# Fitting a minibinder to 4-hydroxybenzoyl-CoA thioesterase

The starting design is a 68-residue minibinder set against 4-hydroxybenzoyl-CoA thioesterase from Pseudomonadota.

Target: MSQNCRILGNTFHSDMLVRFSHCDPAGIVFYPQYFIMFNGLVEDWFNQGLGVNYARYITEHRLGFPIVKLECDFVAPSKIGEIITLGLRLEKLGRSSMAIAVDCRYRNEERLRARFVLVAMDLERQRAQPIPDDLRELMQAFEQGQFDINNLRRDS

Starting design: NRIKLISIKVKNSFLSLNELAELLVFASQIIKGNAKSVKFDAPDEFDLDGSAVLVIVDDDDDEYEFSF

The two are predicted to dock like this:
Amino acid sequence: MSQNCRILGNTFHSDMLVRFSHCDPAGIVFYPQYFIMFNGLVEDWFNQGLGVNYARYITEHRLGFPIVKLECDFVAPSKIGEIITLGLRLEKLGRSSMAIAVDCRYRNEERLRARFVLVAMDLERQRAQPIPDDLRELMQAFEQGQFDINNLRRDS
Amino acid sequence: NRIKLISIKVKNSFLSLNELAELLVFASQIIKGNAKSVKFDAPDEFDLDGSAVLVIVDDDDDEYEFSF
């Protein structure tokens, strides 16, 4: 496990080492790489945050989660060797759609702000479909802070 | 930064985050530099097959438009 993931409140956090492969020759993250990082963050959110198998949705259920809208503002550059923290929060849960906010921080310095909308999509028909009920229940619990490490961790 | 905004619109189509990254790499070959902001819209009201439109706005507010 090369990443440290945790849920605090209603935010899923994931730490990531900025590698040379993410960067331009000056050692600054080349901005398209962040969207690959965001894709990984969503998959990690499913797998490690919600406790579901993202790959099985693709391969067995033939259900994907593409974007239909995105805005991203790059506030300050990230540099090779930094361990950055990506945070994911679910802002709105529709019938087929998920409005997600993502931020990136290094030691409290904001590096970017992003918001995007994912849609549950039937990969065979190329059409939106409702979010499956069991997945929706997990997303609702996450949105309500029910997976907070402080709420899950008890003196047991 | 030489690029203020990159705006991408894709008609009747959904896009993965990895596919968006690929389009942005392509945009960086046209006008080099990191962008300050990225926007993407895939409106669902178009039933006709259409091209993607890439708009690059530089720091001087000059616009460069590409259709695919």

The binder's first helix lays L17, L20, A21 and L24 along the target helix bearing Y31, P32 and F35. Its second strand and the following loop pair, backbone to backbone, with target residues V68 to F74. Every structure and effect on binding here is computed, not measured. Each mutant is made from and compared with the template, the best design so far.

## The paired strand and the loops

What does F40L/E45P do? Computed binding goes up, and this mutant becomes the template. The smaller L40 keeps the strand's hydrogen bond to target L70 and still touches target I67, but leaves V68 and K69. In the loop, P45 reaches target V119, where glutamate had no lasting contact. Proline may steady this loop, though either replacement could be responsible.

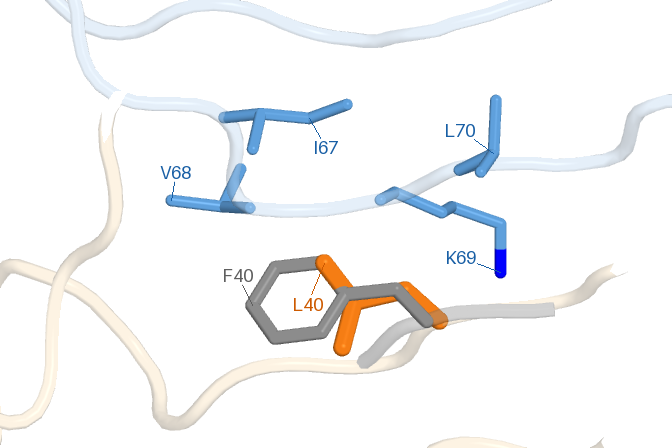
F40L beside target I67, V68, K69 and L70, with the old side chain gray, the new one orange and the target blue. These views use one predicted model apiece and draw its polar contacts as dashes; only those that persist from model to model count as bonds in the text.

How does F14I/P45M compare? Predicted binding is about level, so the template stays. Of the loop residue F14's target partners, P66, V68 and M121, isoleucine retains only P66. M45 trades target V119 for M121. The two hydrophobic swaps may be neutral or may cancel.

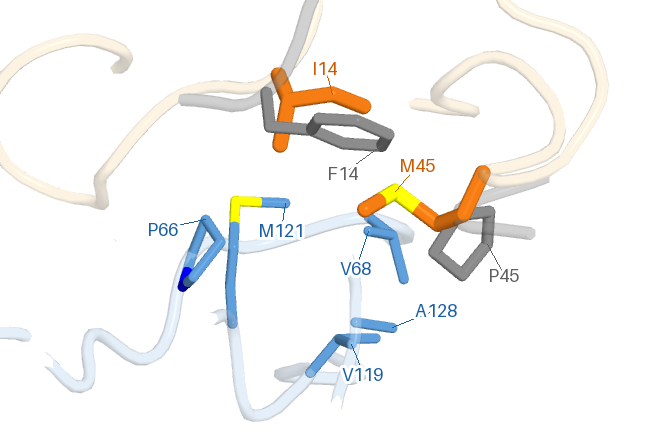
F14I/P45M near target P66, V68, V119, M121 and A128.

What follows from S16M/I56M? This mutant is predicted to bind more weakly. M16, just before the helix, rests on target P66, and M56, in the third strand, rests on target Y31; the old residues only grazed them. Binder N18 and L20 lose target N39 and I67, respectively, so the longer side chains may unsettle the helix.

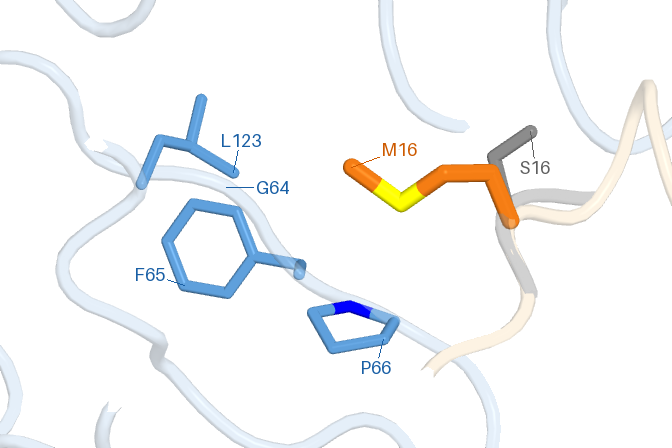
S16M near target G64, F65, P66 and L123.

And F14I/A35V? Computed binding rises, and both replacements enter the template. I14 now touches target P66 and M121. V35, just before the paired strand, meets target Y31 and F74 as alanine did, with more hydrocarbon to offer their rings. Since F14I brought no gain alongside P45M, valine is the likelier contributor, though it is never tested alone.

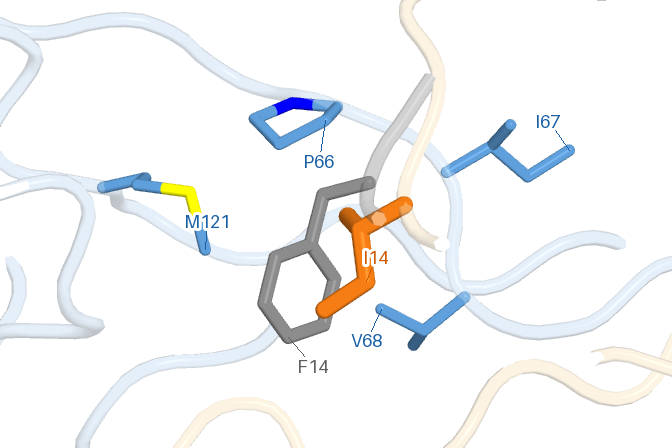
F14I beside target P66, I67, V68 and M121.

## The helix and its flanking loops

What happens with N18H/L24F in the helix? Computed binding goes down. H18 gives up asparagine's contact with target N39 and only brushes I36. F24 adds target L70 to Y31, P32 and F35, but the backbone hydrogen bond to Y31 disappears. Binder L20 also leaves target F35, suggesting that the ring crowds its neighbors.

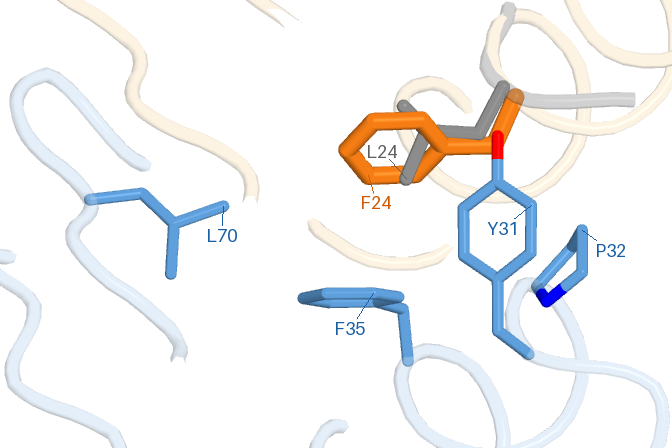
L24F among target Y31, P32, F35 and L70.

How does S16W/V35F fare? It is predicted to bind far more weakly. W16 spreads across target G64, F65, P66, M121 and L123, while binder F35 keeps valine's partners, target Y31 and F74. However, binder L17, N18 and L20 each lose a contact. The added bulk may displace the helix.

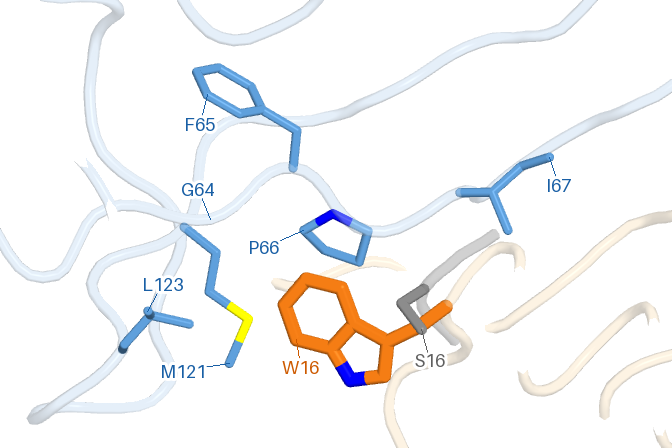
S16W with target G64, F65, P66, I67, M121 and L123.

What about V25W/V35F? Computed binding falls sharply. Helix residue W25 lies on target F30 and P32, as valine did, and position 35 again keeps its partners. Binder L17 and L20 both leave target I67. The replacement shared with the previous mutant, V35F, is suspect: a third ring may not fit beside target Y31 and F74. Each tryptophan could also contribute.

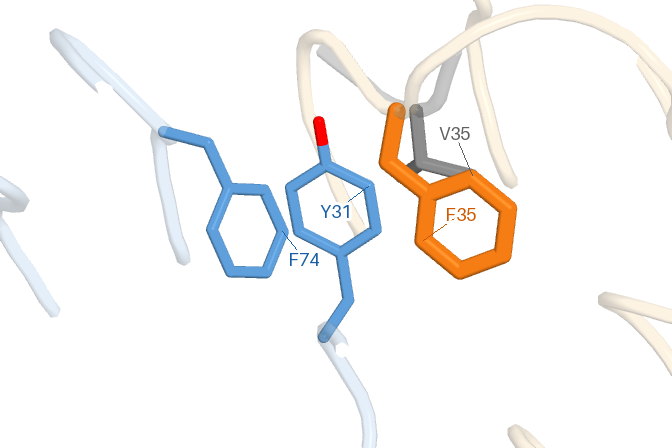
V35F beside target Y31 and F74.

Does L15F/K36E change anything? The prediction is weaker binding. Loop residue 15 keeps its backbone hydrogen bond to target I67, and strand residue 36 keeps its own to target F74. Binder P45 loses target A128, which explains little. The reversed charge could matter, since the target strand carries acidic E71 and D73.

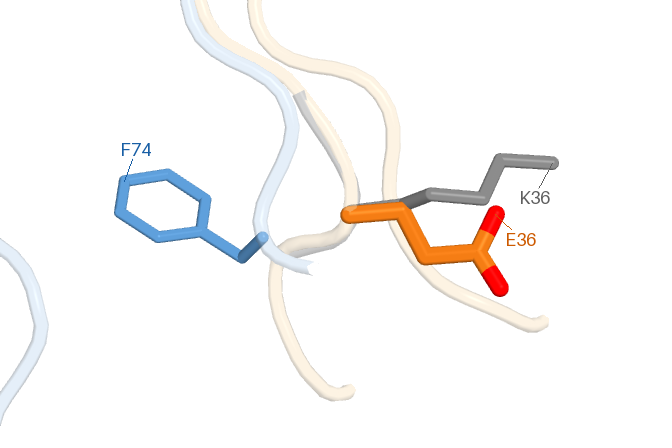
K36E beside target F74.

What is the effect of L15Q/S16A? Predicted binding drops steeply. Q15 loses the backbone bond to target I67, A16 makes no lasting contact, and binder I14 comes away from target P66 and M121. The whole loop seems to shift, perhaps because polar glutamine cannot seat it as leucine does.

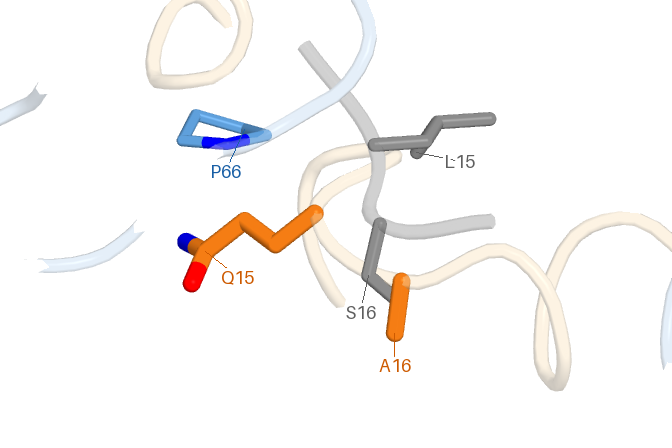
L15Q/S16A near target P66.

## The strand's side chains and their surroundings

How does V38Y/F46S turn out? Computed binding goes down a long way. Y38 keeps the strand's bond to target C72 and its contacts with Y31 and F74, but loses L70. Binder S28's hydrogen bond to target Y31 also goes. In the loop, S46 abandons target S96 and A128. Crowding at 38 and lost hydrophobic cover at 46 are both plausible causes.

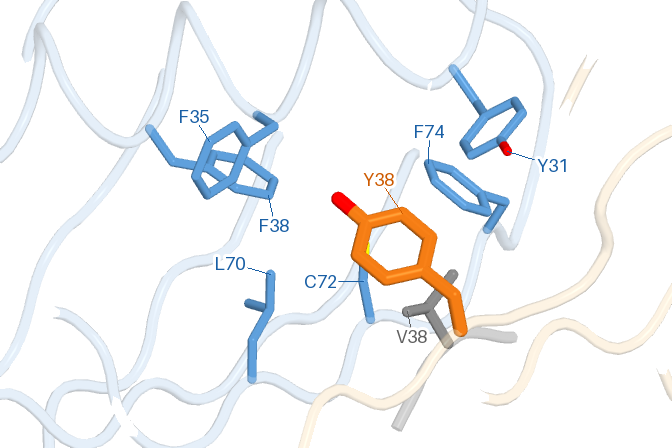
V38Y among target Y31, F35, F38, L70, C72 and F74.

What does S13R/A42N do? This mutant is predicted to bind more tightly and becomes the template. Neither serine nor arginine at loop position 13 settles on the target, and N42 touches and backbone-bonds to target V68 just as alanine did. Binder I14, L40 and F46 gain target Q126, L70 and M121, respectively, while other contacts lapse. Any benefit appears indirect, perhaps through loop shape.

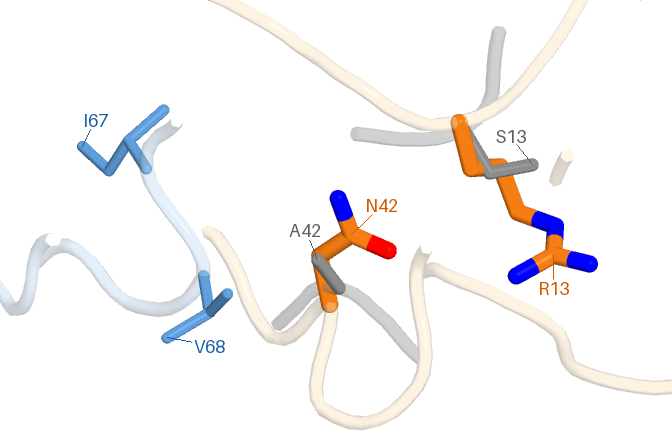
S13R/A42N with target I67 and V68.

And S16T/K39I? Computed binding is essentially unchanged, and the template stays. T16, still small and polar, skims target I67 as serine did. Strand residue I39 loses lysine's contact with target E71, suggesting that this pairing of opposite charges is dispensable.

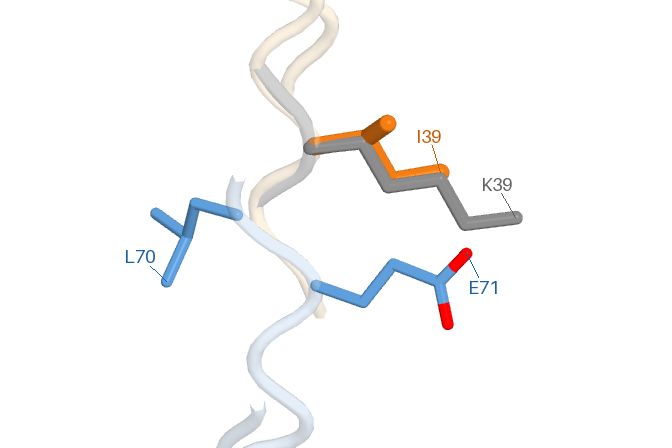
K39I near target L70 and E71.

How does L15F/N34K compare? Predicted binding holds steady, and neither replacement is kept. F15 preserves the backbone bond to target I67, and loop position 34 stays clear of the target with either residue. Phenylalanine thus seems tolerable at 15, pointing to K36E in the earlier decline, although the template has since changed.

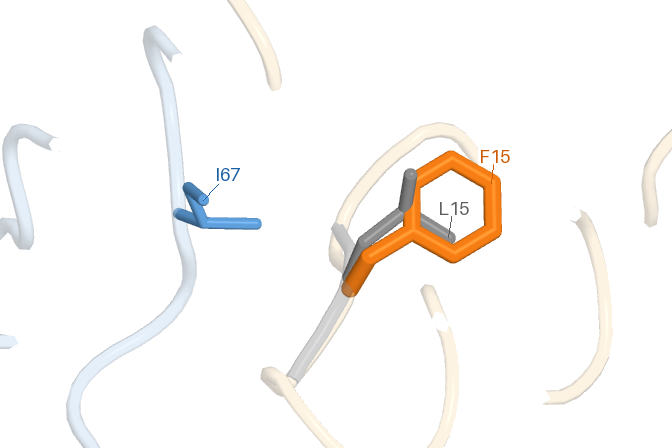
L15F beside target I67.

What comes of N34K/L40F? Computed binding barely moves, so the template stands. K34 again has no stable partner. F40 keeps the backbone bond to target L70 and the contact with I67, while its side chain exchanges L70 for V68. Either large hydrophobic residue seems to serve, hinting that E45P mattered in the first mutant.

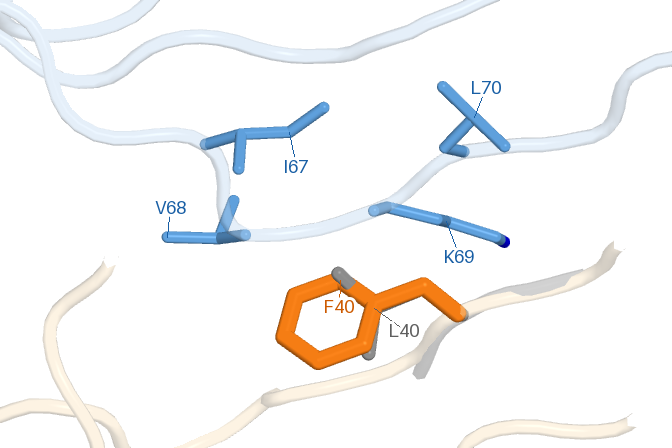
L40F beside target I67, V68, K69 and L70.

What about L40F/P43D? It is predicted to bind more weakly. F40 sits as in the previous mutant, and D43, like proline, only grazes target V68. The contacts do not explain the difference, but the comparison implicates P43D, which may loosen the loop or bring unwelcome charge.

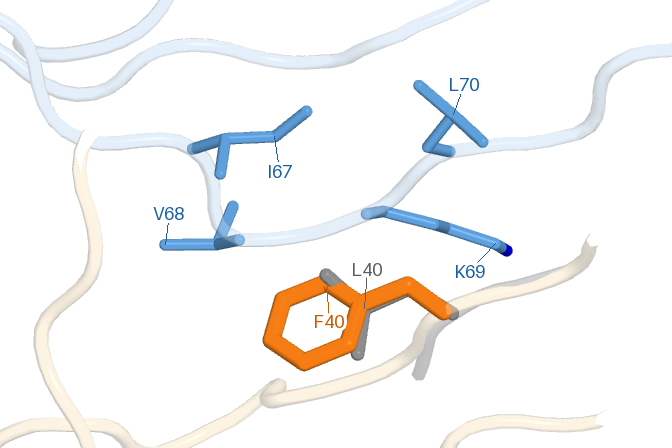
L40F with target I67, V68, K69 and L70.

What happens with S28V/L40A? Computed binding is much lower. V28, in the helix, lacks the hydroxyl to hydrogen-bond to target Y31. A40 keeps its backbone bond but no longer packs against target I67 or L70, and binder V38 loses target Y31 and L70. A missing polar anchor, a hydrophobic gap or both could account for this.

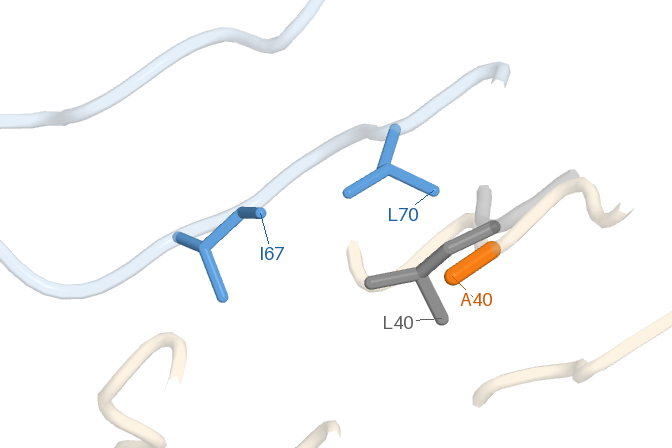
L40A near target I67 and L70.

## The helix face

How does L20Y/L24M fare? The predicted loss of binding is large. Y20 leaves target F35 and hardly reaches I67, whereas M24 keeps leucine's partners and adds a backbone bond to target Y31. Binder L15 loses its bond to target I67, and L17 leaves target F116. Tyrosine, larger and more polar, looks the likelier cause.

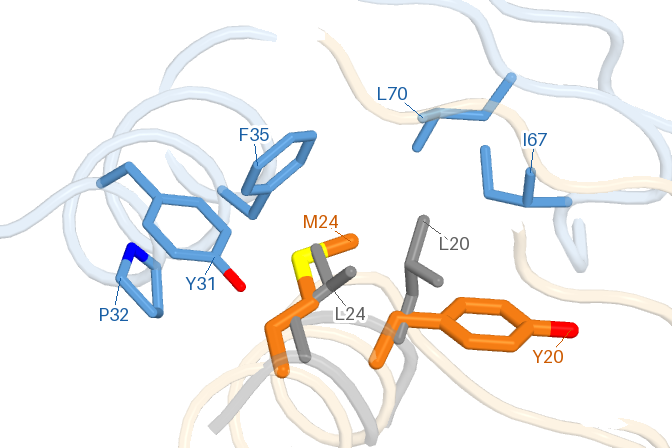
L20Y/L24M among target Y31, P32, F35, I67 and L70.

## What the target wants

The best design carries S13R/F14I/A35V/L40F's reverse, F40L, and A42N/E45P. It is predicted to bind far more tightly than the start, with a confidently modelled interface.

Final design: NRIKLISIKVKNRILSLNELAELLVFASQIIKGNVKSVKLDNPDPFDLDGSAVLVIVDDDDDEYEFSF

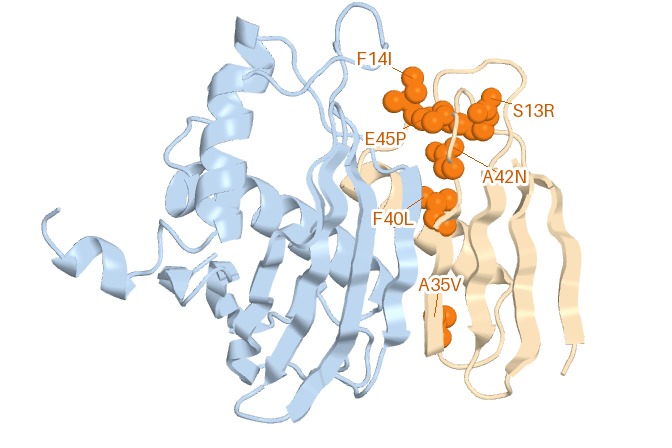
The final complex, with the target pale blue, the binder pale orange and side chains that differ from the start as orange spheres.

The predictions favor an aliphatic helix face, with binder L17, L20, L24 and V25 covering the target's F30, Y31, P32, F35 and F38, and S28 hydrogen-bonding to target Y31. Beside it, binder positions 36, 38, 40 and 42 pair with the backbone of target F74, C72, L70 and V68. Valine suits 35 and 38, while 40 takes leucine or phenylalanine.

In the binder's loops, the predictions favor hydrophobic residues at 14, 15 and 46, serine or threonine at 16, and prolines at 43 and 45. R13 and N42 help as a pair, for unclear reasons.

Because the replacements come in pairs, individual blame remains an inference. The patterns to avoid are aromatic bulk at binder 20, 24, 25, 35 or 38, long side chains at 16, glutamine at 15, acids at 36 or 43, and small residues at 40 or 46.